The target is a HAD-like domain from Oomycota.

Target sequence: MNPDILDFLLANEPLGCLRPTTAINNNNTMSQAMVSSFSMDVSAYSSDLYEYPATNRPANGLPNAFVMCWENVLVPTKWMRQHLGLKPSVAAIQAAKQRVLRTPNLQAALATVEQDLIQLLTSVSSYGPLFIVSEESVQFVEAMCKTFFPRLAFCLGSTTTMTSVHVVGAPTKFQSAVEKAGWRVNLLQSLCRDRLFGGAPQRLFDPQTGKFGLVVVSPHQTDIAACGDAYKAAPYVIAKSVHVQNARHLTLEEFTLHLRTLAEYVPQAAPCDTSFAIQL

Starting minibinder: GPRIPRFQFDIGPDFYLVVTVTQYRDPDAPDPDGEDAIYYDIRFQFRRTRDGEVLNQLDLRLNAAEYRVFRRNLFAIALGFGRRNVRLAKAA

Computed backbone of the complex, before any changes:
């Protein structure tokens, strides 16, 4: 072992713990239009957050929640639009399905993407609840999974596997990039303020005292900035962002390597007791 | 294998850390196609945000086995280095 790396490993000690708190409950300053476009019902997941259903907590006991983008982070949606004509219509989905069925190499490549995606979601969600955010409707995401990723669709629908993985779809078709970004920021803020930590002041007296980690994996700078601002709504949140770059231009083979890169590095954020932003 | 990305860690408003990894293969190794021919150059750069000046740098060379340990602990090692340098920079 190189002596310098041994020195880093031996000197790498946890920072002091901050206690989680939810000081602001239902502090919503958004307009009715923005509130009405809010698609996520975090109350449906609040029991998972309270019980903190993690099967692989870090040694320091730090609880975490994860937020990851669906499009071009977990699934090569741009590639599928461009090469399969995939879009949210029954006709387009069926045409794309037939193209895959006629092309054995493509079928195998998508199956490999699916296998690596299942492994990634299983690994990340073992550390805490995982919220997958899509700019499409939940119905279209479901149809896409059932058609192209049937093993994943089974896992997401199961009552015994991936029960801490939640898919959040867009409530309506967005009219602009600004409206879409606003919805994404509001969703993250609502997670931090209202749902993720529900009733947390009493939990500050828990003898297991610790900080609460929020890991955001996104290609969108607005999500990264909103993650960095999370302490304003929830002061004991350890905000850890992973800015994913260049994933939307990958071939299917390159996308499997991208998924394996996420699987290697995203779980490393869980034990970190310091806020940070990383670019991948 | 997975891509070897360039990592940038923002550690507060005043400083950031850049970690770069470069893989090399020794053509003169006994088995030049084997794992024992591979090494990795790791560069840590602690930088000031306002102008990008490198305030501290550390260079490591790791064999493949050492790199696997490093890779599994990248965030912990990098953030430890970054936090240590933040303390040194604020004390100056």
């Amino acid at each position: 072992m190189n002596p310098d790396i041994l020195d880093f490993l031996l000197a790498n000690e946890p920072l002091g713990c901050l206690r989680p708190t939810t000081a602001i409950n239902n502090n919503n300053t958004m307009s009715q239009a923005m509130v009405s476009s809010f698609s996520m019902d975090v109350s449906a997941y609040s029991s998972d957050l309270y019980e903190y259903p993690a099967t692989n907590r870090p040694a320091n006991g730090l609880p975490n929640a994860f937020v990851m983008c669906w499009e071009n982070v977990l699934v090569p949606t741009k590639w599928m639009r461009q090469h399969l004509g995939l879009k949210p219509s029954v006709a387009a989905i069926q045409a794309a399905k037939q193209r895959v069925l006629r092309t054995p190499n493509l079928q195998a490549a998508l199956a490999t993407v699916e296998q690596d995606l299942i492994q990634l979601l299983t690994s990340v969600s073992s550390y805490g609840p995982l919220f997958i955010v899509s700019e499409e409707s939940v119905q279209f995401v479901e149809a896409m999974c059932k058609t192209f990723f049937p093993r994943l669709a089974f896992c997401l629908g199961s009552t015994t596997t991936m029960t801490s993985v939640h898919v959040v779809g867009a409530p309506t078709k967005f009219q602009s990039a600004v409206e879409k970004a606003g919805w994404r920021v509001n969703l993250l803020q609502s997670l931090c303020r209202d749902r993720l930590f529900g009733g947390a002041p009493q939990r500050l007296f828990d003898p297991q005292t610790g900080k609460f980690g929020l890991v955001v994996v996104s290609p969108h700078q607005t999500d990264i900035a909103a993650c960095g601002d999370a302490y304003k709504a929830a002061p004991y949140v350890i905000a850890k962002s992973v800015h994913v770059q260049n994933a939307r231009h990958l071939t299917l083979e390159e996308f499997t390597l991208h998924l394996r890169t996420l699987a290697e590095y995203v779980p490393q954020a869980a034990p970190c007791d310091t806020s940070f932003a990383i670019q991948l | 294998g997975p891509r070897i990305p360039r990592f940038q860690f923002d550690i507060g408003p005043d400083f950031y850390l850049v970690v770069t990894v470069t893989q090399y293969r020794d053509p003169d190794a006994p088995d030049p196609d084997g794992e024992d021919a591979i090494y990795y150059d790791i560069r840590f750069q602690f930088r000031r945000t306002r102008d990008g000046e490198v305030l501290n740098q550390l260079d490591l060379r790791l064999n493949a086995a050492e790199y696997r340990v490093f890779r599994r602990n990248l965030f912990a090692i990098a953030l430890g280095f970054g936090r240590r340098n933040v303390r040194l920079a604020k004390a100056a």

All structures and changes in binding described here are computed predictions, with nothing measured.

## Candidate 1: A76Y and R83V

Both mutations sit in the binder's helix, where Ala76 has no steady target contact and Arg83 hydrogen-bonds to target Thr274. The candidate is predicted to bind far more weakly than the starting design, which stays the parent sequence. No reliable bound arrangement emerges. The lost hydrogen bond or the tyrosine's bulk could be responsible.

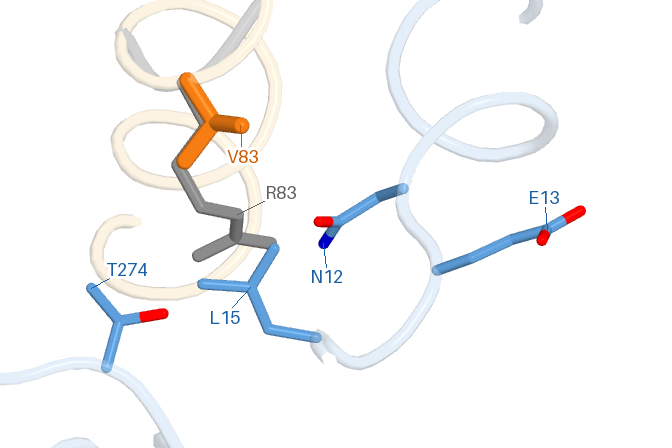
R83V, with the old side chain in gray, the new one in orange, and target Asn12, Glu13, Leu15 and Thr274 in blue. Only one of the repeated predictions is pictured each time, with dashes for its possible hydrogen bonds; only those that persist from model to model count as bonds in the text.

## Candidate 2: R71S and R84E

In the same helix, Arg71 forms a salt bridge with target Glu264, packs against Glu264 and Tyr265, and makes a backbone hydrogen bond to Gln268. Binder Arg84 has no lasting contact. Predicted binding is far weaker, and the binder cannot be placed with confidence. Serine lacks arginine's reach and charge, although the charge reversal at 84 may also contribute.

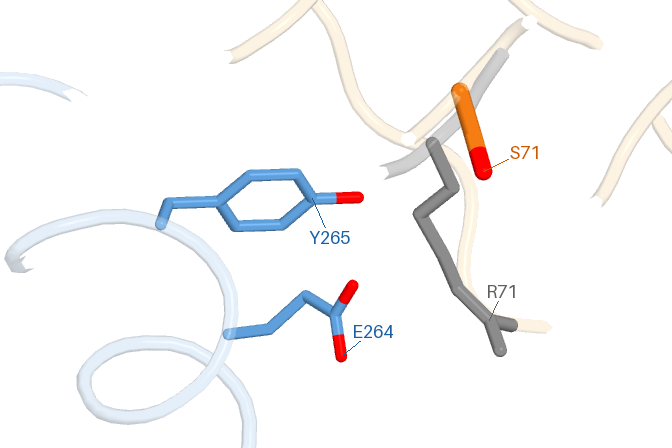
R71S beside target Glu264 and Tyr265.

## Candidate 3: R71S and F81Y

Here serine replaces binder Arg71, the partner of target Glu264, while Phe81, a helix residue without steady target contact, gains a hydroxyl. This pair is predicted to bind much more weakly, with no dependable complex. Suspicion falls on R71S, which it shares with the previous candidate.

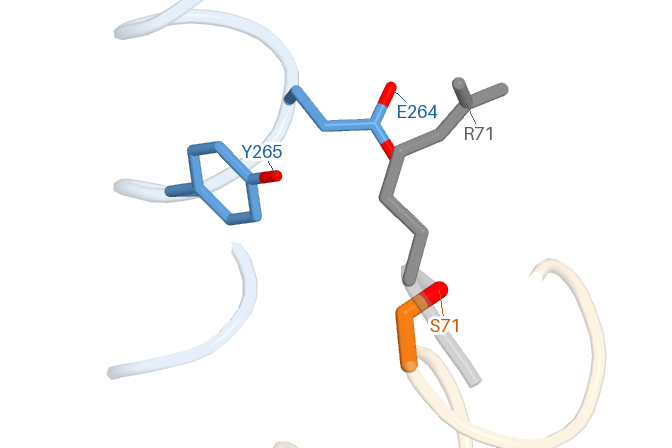
The R71S mutation with target Glu264 and Tyr265.

## Candidate 4: F9M and R71M

Methionine replaces both Phe9, which rests on target Ile278 from the binder's first strand, and the salt-bridging Arg71. Binding is predicted to be far weaker, and the docking is uncertain. Methionine keeps a long side chain but supplies neither a charge nor an aromatic ring, and either loss could matter.

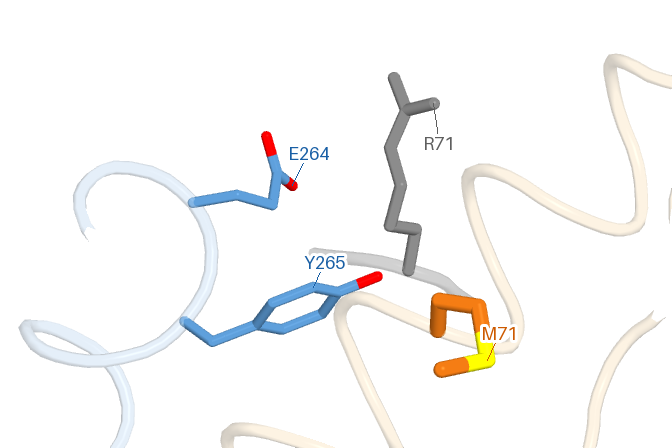
R71M next to target Glu264 and Tyr265.

## Candidate 5: N73L

Asn73, in the binder's helix, only grazes target Gln268. With leucine there, the binder is predicted to bind far more weakly and finds no clear placement. So slight a contact does not explain this, though the small polar amide may support the local conformation.

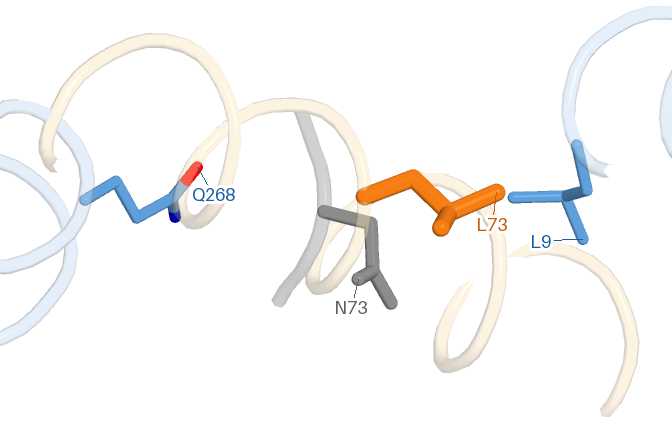
N73L near target Leu9 and Gln268.

## Candidate 6: F75G

Glycine replaces the binder's helix residue Phe75, which nestles among target Tyr265, Gln268, Ala269, Cys272, Phe276 and Ile278 and hydrogen-bonds to Gln268 through its backbone. The prediction is for much weaker binding, without a credible complex. Removing the ring probably empties a largely hydrophobic pocket, and glycine may also loosen the helix.

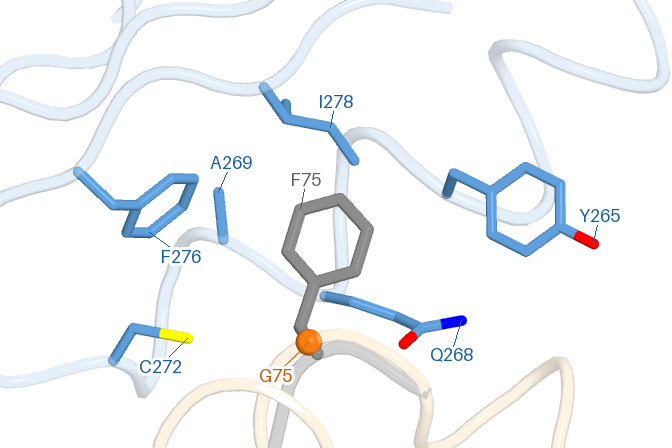
F75G among target Tyr265, Gln268, Ala269, Cys272, Phe276 and Ile278.

## Candidate 7: G80R

Gly80, a binder helix residue that brushes target Asn12, becomes arginine. This candidate is predicted to bind more tightly, so G80R joins the parent sequence. The binder shifts on the target, yet Arg80 makes no steady contact that would explain the gain. One possibility is that replacing a flexible glycine steadies the helix.

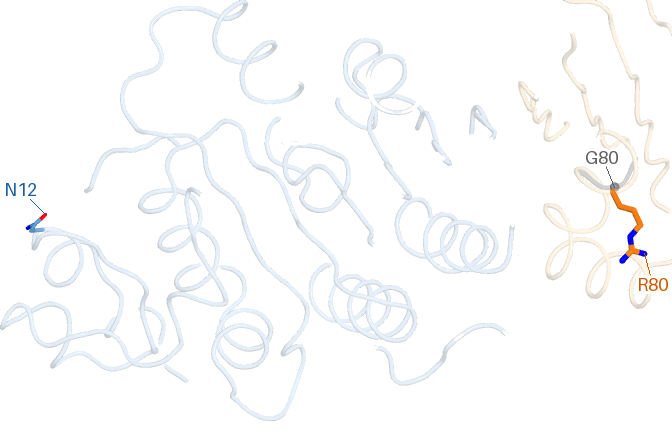
G80R with target Asn12.

## Candidate 8: Q8R and N73R

Arginine replaces Gln8, whose backbone pairs the binder's first strand with target Gln279, and Asn73, at the edge of target Gln268. The result is predicted to bind more weakly than the new parent sequence.

In a shifted complex, binder Arg8 pairs with target Ala277, and Arg73 hydrogen-bonds to the backbone of target Leu9. Binder Phe9 and Leu60 gain packing against target Phe276 and Ile5, respectively. However, binder Asp10 loses its backbone bond to target Ala277, and binder Leu74 and Leu79 leave target Tyr265 and Phe276. These losses may outweigh the gains, but neither mutation can be singled out.

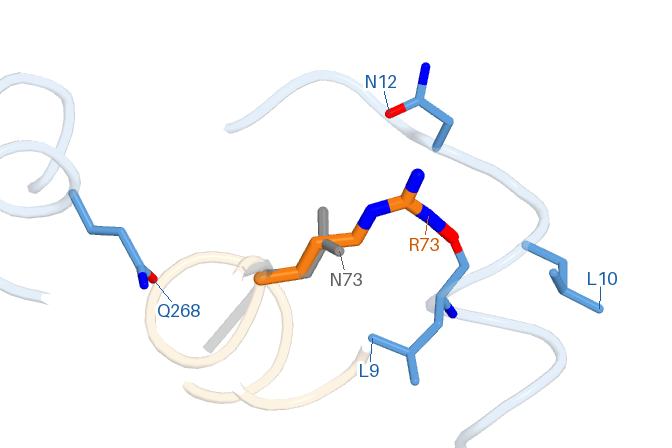
N73R with target Leu9, Leu10, Asn12 and Gln268.

## Candidate 9: R71S

Serine now comes alone, replacing a binder Arg71 that still packs and forms a salt bridge with target Glu264. Far weaker binding is predicted, with no trustworthy placement. R71S is therefore damaging by itself. Serine could still make the backbone bond to target Gln268, so the missing side-chain interactions are the likely cause.

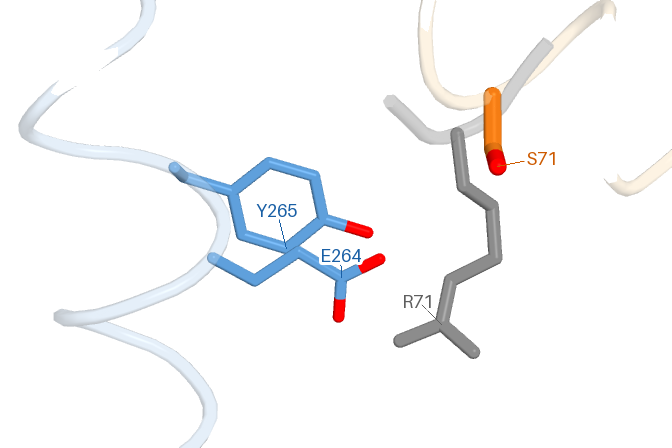
R71S alongside target Glu264 and Tyr265.

## Candidate 10: N73E

Binder Asn73, still in marginal contact with target Gln268, becomes glutamate. The candidate is predicted to bind far more weakly. Glu73 also just skims Gln268, but the binder moves. Its Phe9, Leu60 and Leu62 pick up target Phe276, Ile5 and Met1, respectively, while its Gln8 and Asp10 lose their backbone pairing and its Leu79 leaves target Phe276.

Hydrophobic, positive and negative replacements have all fared worse at 73, arginine in a double mutant. That suggests a need for asparagine's size or hydrogen-bonding geometry.

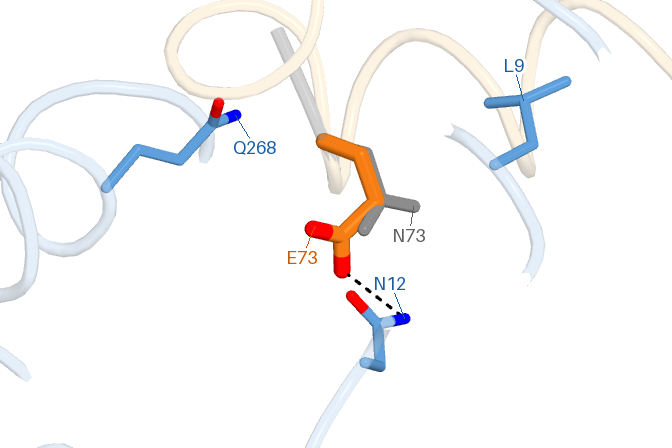
N73E near target Leu9, Asn12 and Gln268.

## Candidate 11: L79M

Methionine replaces Leu79, which lies against target Cys272 and Phe276 from the binder's helix. Predicted binding weakens, and the parent sequence keeps leucine. Met79 touches the same residues in a shifted complex, so the contacts offer little explanation. Branched leucine may fit this patch better than a more flexible chain.

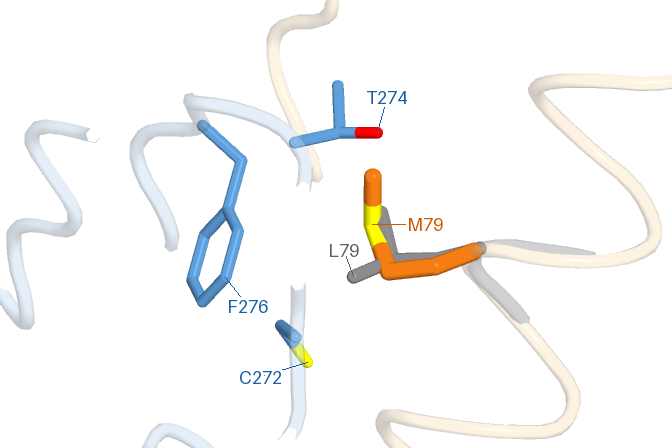
L79M with target Cys272, Thr274 and Phe276.

## Candidate 12: Y40H and F81Y

Neither Tyr40, in the binder's third strand, nor Phe81, in its helix, touches the target consistently. The double mutant is predicted to bind far more tightly, and both mutations are carried forward.

His40 and Tyr81 make no steady target contact either, but the binder shifts and its first strand changes register. Binder Arg6 now packs and pairs backbones with target Gln279, while binder Gln8 moves its pairing to target Ala277. Binder Phe7 gives up target Leu280, and binder Phe9 gives up target Ile278. The benefit appears indirect, perhaps arising from a better-aligned strand, and cannot be assigned to either mutation alone.

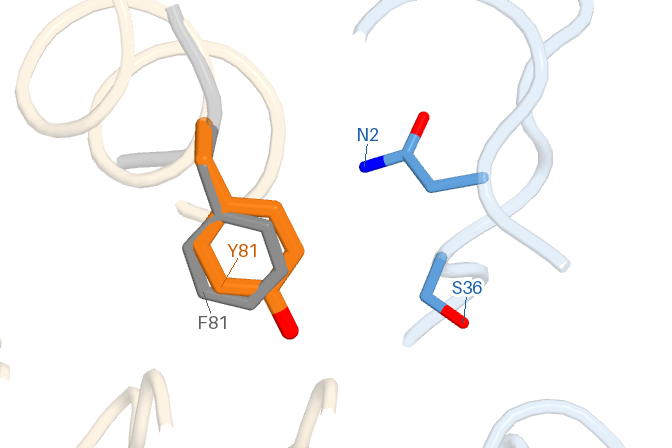
F81Y with target Asn2 and Ser36.

## Candidate 13: F75N and L79P

In this parent sequence, Phe75 sits among target Gln268, Ala269, Cys272, Phe276 and Ile278, while Leu79 only brushes target Cys272 and Thr274. With both replaced, the binder is predicted to bind much more weakly and has no well-defined position. Asparagine is probably too small and polar for the pocket, and proline may distort the helix.

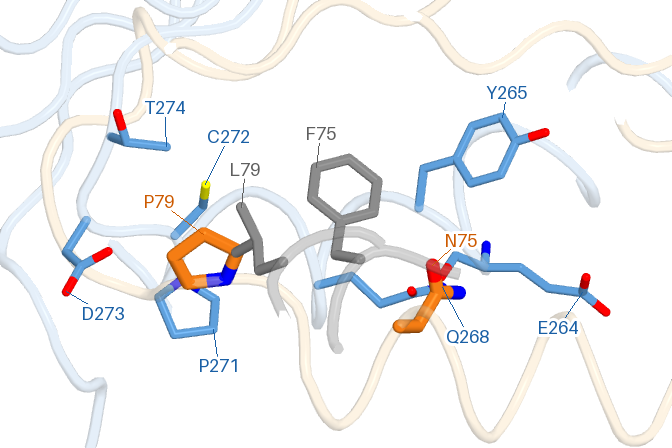
F75N and L79P near target residues including Tyr265, Gln268, Cys272 and Thr274.

## Candidate 14: R71S

Serine is tried in the rearranged interface, where binder Arg71 bridges to target Glu264 and leans on Tyr265. Once more, predicted binding is far weaker and no convincing complex forms. The new strand pairing apparently cannot make up for this arginine.

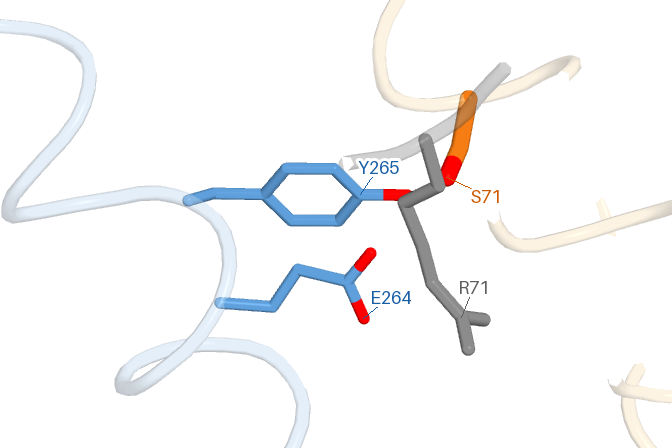
R71S shown with target Glu264 and Tyr265.

## Candidate 15: R71S and A76S

Two serines enter the binder's helix, replacing the salt-bridging Arg71 and an Ala76 that still lacks steady target contact. The candidate is predicted to bind far more weakly, with its placement unresolved. R71S suffices to explain that, so little can be said about A76S.

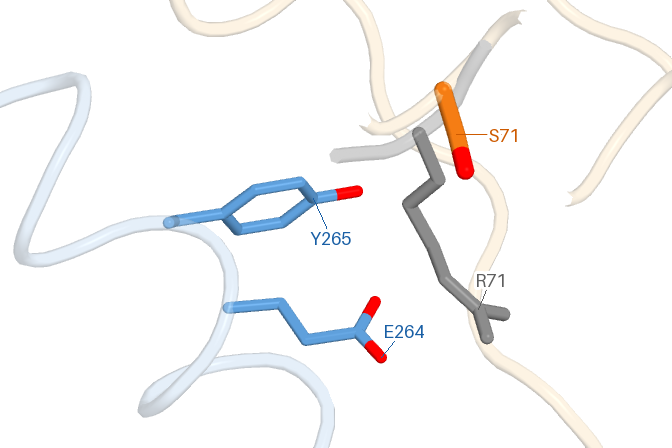
R71S close to target Glu264 and Tyr265.

## What the predictions favor

The best design is candidate 12, which carries Y40H, G80R and F81Y and is predicted to bind far more tightly than the starting minibinder.

Final sequence: GPRIPRFQFDIGPDFYLVVTVTQYRDPDAPDPDGEDAIYHDIRFQFRRTRDGEVLNQLDLRLNAAEYRVFRRNLFAIALRYGRRNVRLAKAA

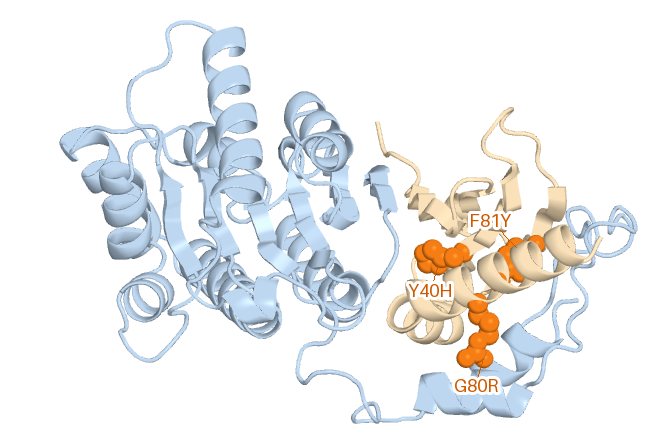
The final complex, with the target in pale blue, the binder in pale orange, and the side chains changed by Y40H, G80R and F81Y as orange spheres.

The predictions favor a binder that presents a strand and a helix together. In the confidently modelled final complex, binder Arg6, Gln8 and Asp10 pair backbones with target Gln279, Ala277 and Ser275. Aromatic side chains accompany that pairing, with binder Phe7 on target Tyr265 and Ile278, and binder Phe9 on target Phe276.

On the binder's helix, the clearest preferences are a long, positive arginine at 71 for target Glu264, a large hydrophobic ring at 75 for the pocket around target Phe276, and a compact asparagine at 73, which ends up against target Phe8. Binder Ile77 covers target Ile5, Phe8 and Leu9, and binder Arg83 and Arg84 form salt bridges with target Asp273 and Asp4, though none of these three was tested alone.

The predictions also favor Arg80, leucine over methionine at 79, and His40 together with Tyr81, so binder positions with little direct contact deserve attention. They argue against shortening Arg71, removing the Phe75 ring or replacing Asn73, and probably against putting glycine or proline into the helix.